The target is a bacterial putative Se/S carrier protein-like domain-containing protein, possibly just one domain of it: MSEYGIVLFDTTQAAIKAEKALDQAGIKTKLIPVPRHISANCGISLRFDVTLIAVVESELAAKGVPVSAVLPLEQT

The starting binder is a nanobody: QLQLVESGGGLVQAGGSLRLSCTASGSTYLFGWFRQGPGKEREFVAVIFSYGGRIYYVDSVKGRFTISRDNAKNTLYLQMNSLKSEDTAVYYCAAQDDGDDIEMYWGKGTRVTVSS

Co-folded model of the target and the binder:
Amino acid sequence: MSEYGIVLFDTTQAAIKAEKALDQAGIKTKLIPVPRHISANCGISLRFDVTLIAVVESELAAKGVPVSAVLPLEQT
Amino acid sequence: QLQLVESGGGLVQAGGSLRLSCTASGSTYLFGWFRQGPGKEREFVAVIFSYGGRIYYVDSVKGRFTISRDNAKNTLYLQMNSLKSEDTAVYYCAAQDDGDDIEMYWGKGTRVTVSS
């Protein structure tokens, strides 16, 4: 039963910085387009295992990466 | 495909200590502990990433709990000191394998009860 979390960003620059920071910390993510049921806007988001929301939040805050949201991902 | 088996749960008085163990059926990348208290959502407790990787703790256990791993034995430990009634929960071992997959594998859980 795999469920995902997602990180949303206001800018592509923030998404790239986040992916790099999480990779350097060893936290596995996948870059995906923002799912259409979440936003009509085009963009890049990061998908990760939903149980790691607190870990992802902690790391991005420690690295000063601005995020729009970190939340559970609904099935598309 | 990883199978995880927890042990070490039990009843302990507040202020006491307990050590949890979890043995994995194969090599792990992320290895960690989560817990679900009565009437609560499952919460992250502590995770440790592969070989010299970062360790993360939830704020409520910092300074009291210590996570460690023995990669030769595929075993994860959680040393829980200065236990509080709020630590009462089923503790679950969780892991990722060494592949590119972001999926988590879970144990069945071990119950920890902290009495006042």
């Amino acid at each position: 039963m795999s469920e995902y979390g997602i990180v949303l960003f206001d800018t592509t620059q923030a998404a790239i910085k986040a992916e790099k920071a999480l990779d350097q910390a060893g936290i596995k993510t996948k870059l995906i387009p923002v799912p259409r049921h979440i936003s009509a806007n085009c963009g890049i988001s990061l998908r990760f295992d939903v149980t790691l929301i607190a870990v992802v939040e902690s790391e991005l805050a420690a690295k000063g990466v601005p995020v729009s949201a970190v939340l559970p991902l609904e099935q598309t | 495909q990883l199978q995880l088996v927890e042990s070490g749960g039990g009843l302990v008085q507040a202020g006491g200590s307990l050590r949890l163990s979890c043995t994995a059926s194969g090599s792990t990348y992320l290895f960690g502990w989560f817990r679900q208290g009565p009437g609560k959502e499952r919460e992250f407790v502590a995770v440790i990433f592969s070989y010299g990787g970062r360790i993360y703790y939830v704020d409520s256990v910092k300074g009291r709990f210590t996570i460690s791993r023995d990669n030769a034995k595929n075993t994860l430990y959680l040393q829980m000191n200065s236990l509080k009634s709020e630590d009462t929960a089923v503790y679950y071992c969780a892991a990722q394998d060494d592949g590119d997959d972001i999926e988590m594998y879970w144990g069945k859980g071990t119950r920890v009860t902290v009495s006042s």

The site spans two helical stretches of the target, around A25 and from A54 to K63, plus neighboring loops and strands. At the start, binder F34, F44, L30 and W106 cover the patch formed by target T51, L52, A54 and V55. The binder's CDR3 loop surrounds target K28 with backbone hydrogen bonds from D97, G99 and D101.

All structures and outcomes here are computer predictions, and none is a measurement. Numbering runs sequentially along each chain, without an antibody scheme, and mutations are always in the binder. Each candidate is compared with the reference, the best design so far.

## Candidate 1: position 102

Changing I to V at position 102, in CDR3, ranks worse. The isoleucine rests against target Y4, K28 and F48, while the valine version cannot be placed reliably. Valine is one carbon smaller and may fill this space less well.

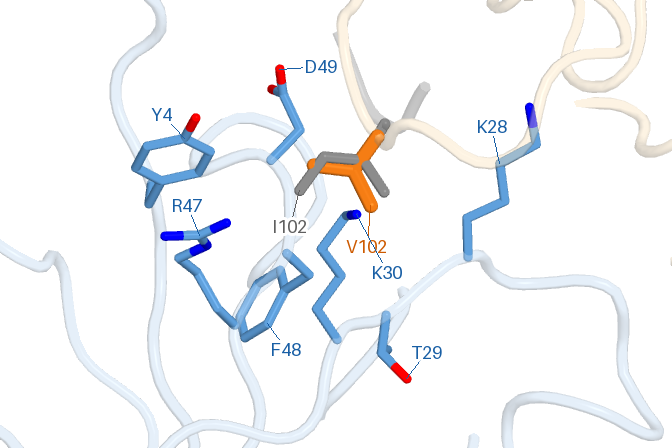
I to V at 102 near target Y4, K28 and F48, with the old side chain gray, the new one orange and target residues blue. These views use one predicted model apiece and draw its polar contacts as dashes; some don't hold up in repeat predictions, and the text doesn't count them.

## Candidate 2: position 103

With E to N at position 103, also in CDR3, the ranking is about the same. Glutamate hydrogen-bonds to target S2, whereas asparagine only grazes S2, Y4 and D49. That bond seems to offer little net benefit, but the reference keeps E103.

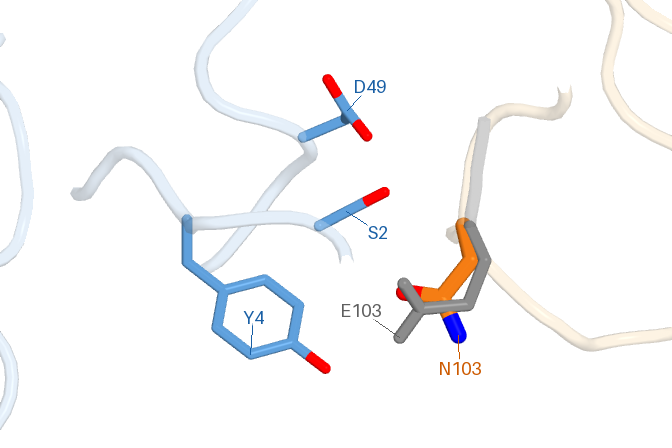
E to N at 103, beside target S2, Y4 and D49.

## Candidate 3: position 103

E to P at position 103 underperforms in silico and yields no trustworthy pose. Since asparagine gives up the bond to target S2 harmlessly, the likelier problem is proline's restriction of the backbone.

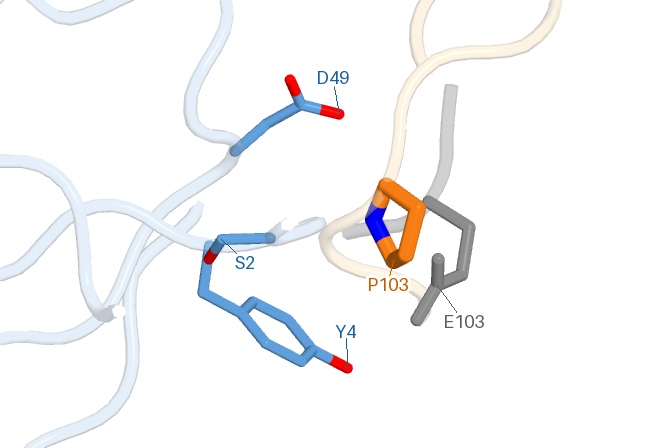
E to P at 103, beside target S2, Y4 and D49.

## Candidate 4: position 97

D to Y at position 97 is expected to give a weaker binder. D97 makes a backbone hydrogen bond to target K28. Tyrosine could in principle keep it, so added bulk or lost negative charge may be responsible, though there is no dependable structure to check.

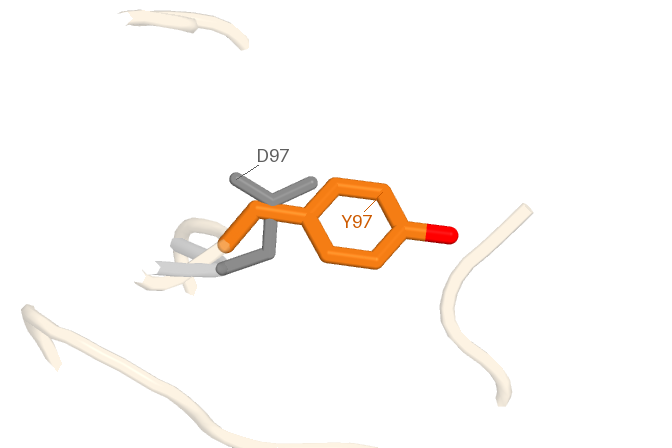
D to Y at 97, with no target residue close enough to draw.

## Candidate 5: position 56

After Y to W at position 56, at the edge of CDR2, the modelled interaction gets weaker. Tyrosine lies against target V55 and E59 and hydrogen-bonds to the latter. The new pose is uncertain, but a larger ring without the hydroxyl may fit this helix poorly.

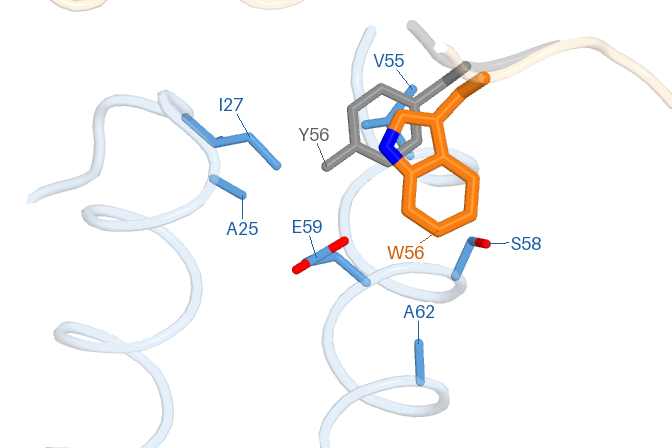
Y to W at 56, near target V55, S58 and E59.

## Candidate 6: position 54

R to I at position 54, in CDR2, ranks worse. Arginine touches target A25 and forms a salt bridge with E59, although it also sits near the positive K63. The mutant's placement is unclear, but losing the bridge plausibly costs more than relieving the repulsion gains.

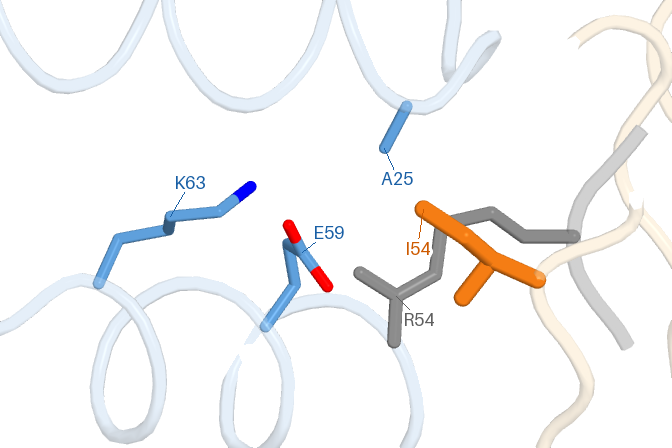
R to I at 54, with target A25, E59 and K63.

## Candidate 7: positions 30 and 102

L to I at position 30, in CDR1, together with I to R at position 102 underperforms in silico. In the reference, L30 contacts target L52, and I102 contacts target Y4, K28 and F48. Arginine beside that lysine could be repulsive, but with paired mutations and no reliable pose, neither can be singled out.

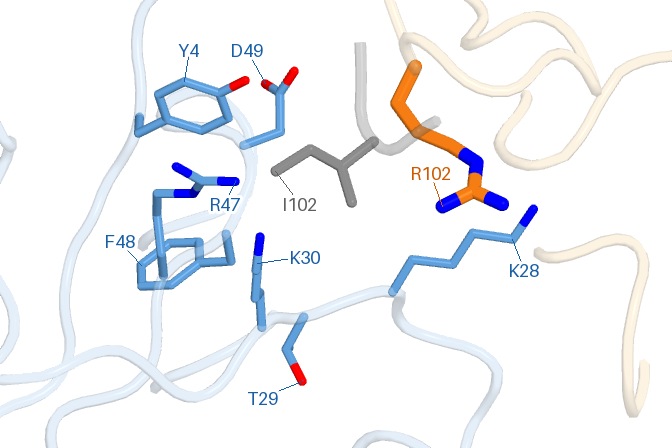
I to R at 102, near target Y4, K28 and F48.

## Candidate 8: positions 54 and 99

Combining R to I at position 54 with G to E at position 99 weakens the modelled interaction, and no convincing complex emerges. The first mutation removes the salt bridge to target E59 and is already unfavorable alone. The second might disturb the backbone bond from G99 to target K28, but its own effect is unknown.

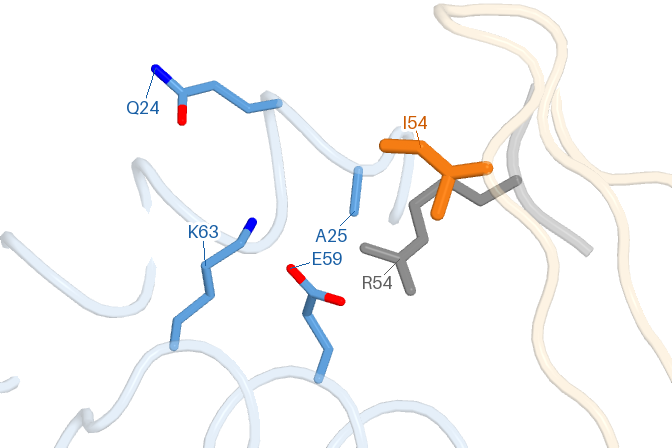
R to I at 54, with target Q24, A25, E59 and K63.

## Candidate 9: position 29

Y to R at position 29, in CDR1, outperforms the starting design in silico and becomes the reference. Arginine preserves tyrosine's packing against target G26 and K28 and its hydrogen bond to the G26 backbone. It also adds a salt bridge to target D23, a likely source of the gain.

Elsewhere, binder F49 now meets target A25, while target K28 gains packing from binder Q96 and a salt bridge from D97.

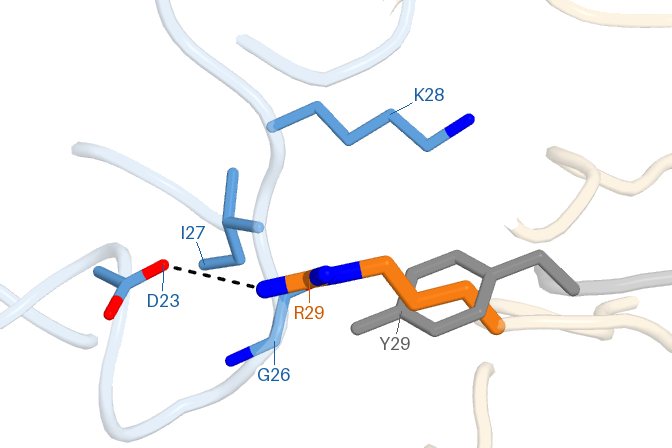
Y to R at 29, with target D23, G26, I27 and K28.

## Candidate 10: positions 55 and 96

I to T at position 55 plus Q to L at position 96 ranks better, and both are carried forward. Position 55, in CDR2, has no lasting target contact in either form. At the base of CDR3, leucine keeps glutamine's contact with target K28 and also reaches I27. Extra nonpolar packing is a reasonable explanation, although neither mutation is tested alone.

Binder E103 also gains packing and a hydrogen bond with target Y4. Meanwhile, binder F44 loses target A54, F49 loses target I27, and Y56 loses its hydrogen bond to target E59.

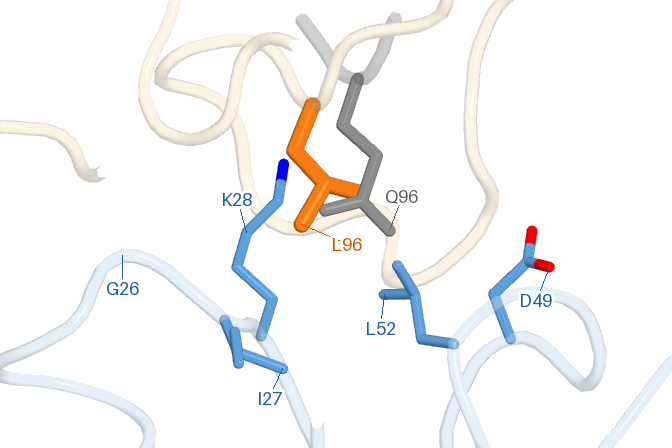
Q to L at 96, near target I27, K28 and L52.

## Candidate 11: position 29

R to G at position 29 ranks far worse. Arginine engages target D23 through a salt bridge and a hydrogen bond to its backbone, and lies along G26 and K28. Glycine holds none of these contacts and may also loosen the loop.

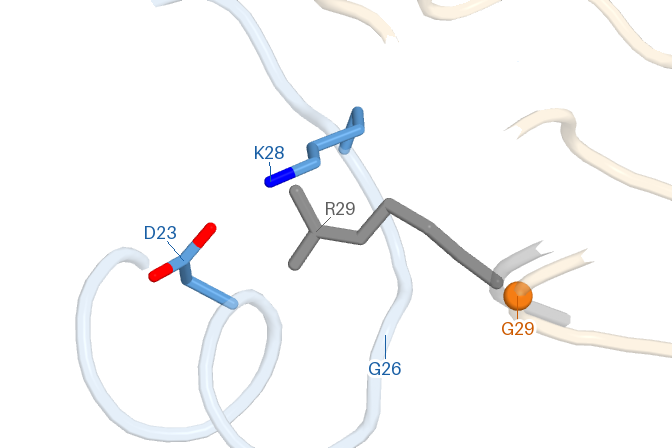
R to G at 29, with target D23, G26 and K28.

## Candidate 12: position 103

With E to L at position 103, the modelled interaction gets stronger, making this the new reference. Glutamate touches and hydrogen-bonds to target Y4 but sits near the like-charged E3. Leucine instead packs against target E3, Y4 and D49, while binder R29 loses its contact with target K28.

Removing the charge with asparagine makes little difference in the earlier background, so the added packing probably matters. Even acidic residues offer carbon atoms for a nonpolar side chain to lean on.

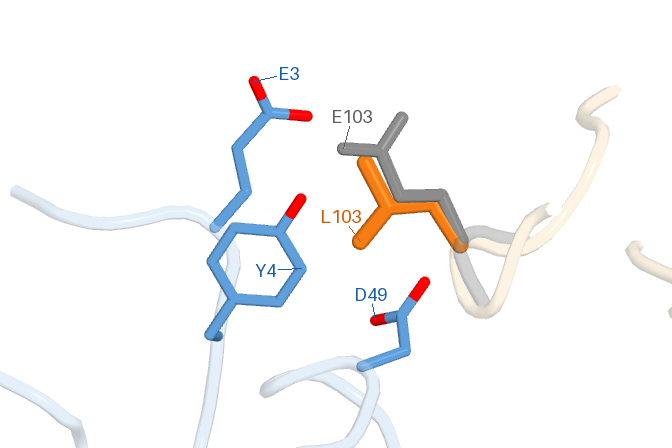
E to L at 103, with target E3, Y4 and D49.

## Candidate 13: position 103

L to I at position 103 is expected to make a much weaker binder. Isoleucine still contacts target E3, Y4 and D49, but target K28 loses its backbone hydrogen bonds from binder D97 and G99 and its salt bridge with D97. Binder R29 also ends up near that positive lysine. Branching next to the backbone may reshape CDR3, with effects well beyond the mutated residue.

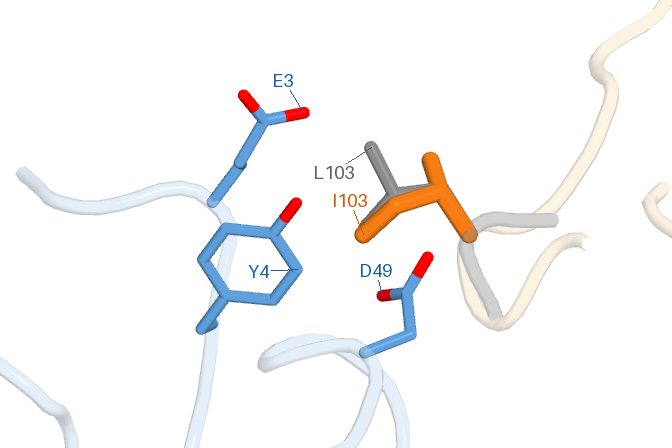
L to I at 103, with target E3, Y4 and D49.

## Candidate 14: position 103

L to G at position 103 underperforms by a wide margin in silico. Leucine's packing against target E3, Y4 and D49 shrinks to a faint touch on D49, and binder L30 loses target L52. Both the vacated space and extra flexibility could contribute.

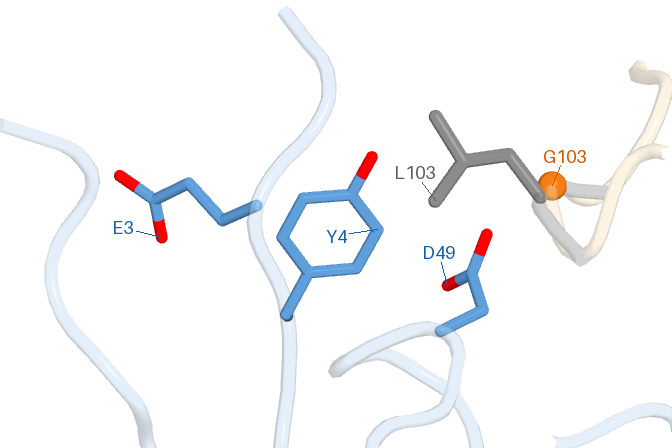
L to G at 103, with target E3, Y4 and D49.

## Candidate 15: position 51

Y to L at position 51, in CDR2, leaves the ranking essentially level, so the reference stays. Tyrosine rests on target Q24 and A25, while leucine makes no persistent contact. This packing apparently contributes little.

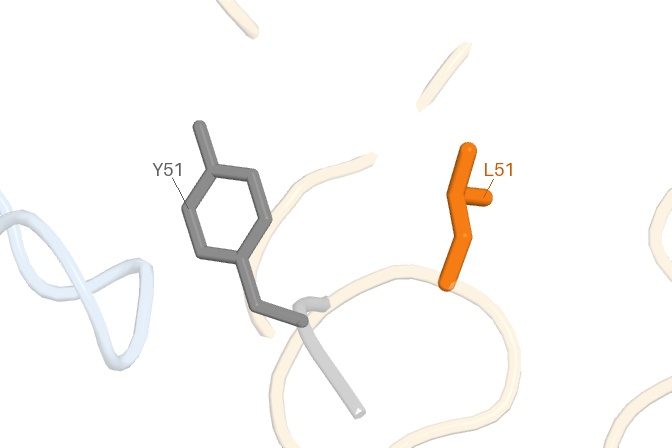
Y to L at 51, with the old binder overlaid on the new pose and no target residue close enough to draw.

## Candidate 16: positions 56 and 103

Y to N at position 56 with L to N at position 103 ranks worse. Position 56 trades packing against target V55 and S58 for a hydrogen bond to S58. Position 103 trades packing against target E3, Y4 and D49 for a hydrogen bond to D49, and binder R29 regains contact with target K28. The new bonds seem not to repay the lost packing, though the cost cannot be divided between the mutations.

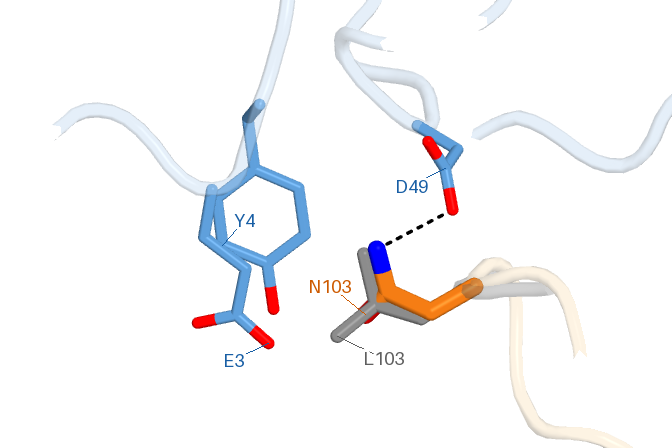
L to N at 103, with target E3, Y4 and D49.

## Candidate 17: position 104

After M to S at position 104, in CDR3, the modelled interaction gets much weaker. Methionine lies against target D49 and L52 and makes a backbone hydrogen bond to D49. Serine is probably too short and polar to replace that packing, although its own pose is unresolved.

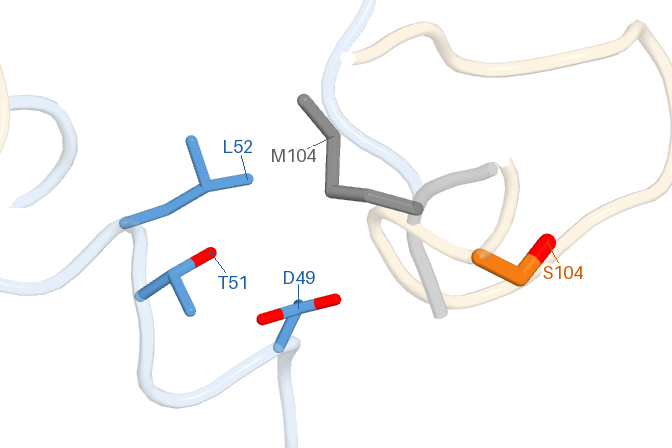
M to S at 104, overlaid on the earlier design's pose, with target D49, T51 and L52.

## The resulting design

The best design is candidate 12: QLQLVESGGGLVQAGGSLRLSCTASGSTRLFGWFRQGPGKEREFVAVIFSYGGRTYYVDSVKGRFTISRDNAKNTLYLQMNSLKSEDTAVYYCAALDDGDDILMYWGKGTRVTVSS

It carries Y to R at position 29, I to T at position 55, Q to L at position 96 and E to L at position 103. It ranks far better than the start, with moderate confidence in its predicted interface.

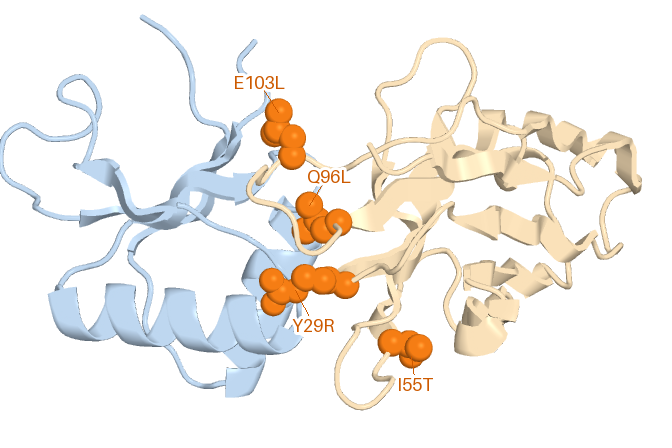
The whole final complex, with the target pale blue, the binder pale orange and side chains that differ from the start as orange spheres.

The predictions favor arginine at binder position 29 to reach target D23, and leucine at 103 against target E3, Y4 and D49. They also favor a CDR3 shape that lets D97, G99 and D101 hydrogen-bond to target K28, with I102 and M104 supplying substantial nonpolar packing. L96 fits this pattern, though it is supported only together with T55. Along the target helix bearing V55 and E59, they favor keeping binder R54 for its salt bridge and Y56 for its packing, while position 51 tolerates leucine.

The changes to avoid, by these predictions, are glycine at 29, smaller side chains at 102 or 104, tyrosine at 97, isoleucine at 54 and tryptophan at 56. At 103, proline, glycine and even isoleucine are disfavored, so shape appears to matter as much as nonpolar character.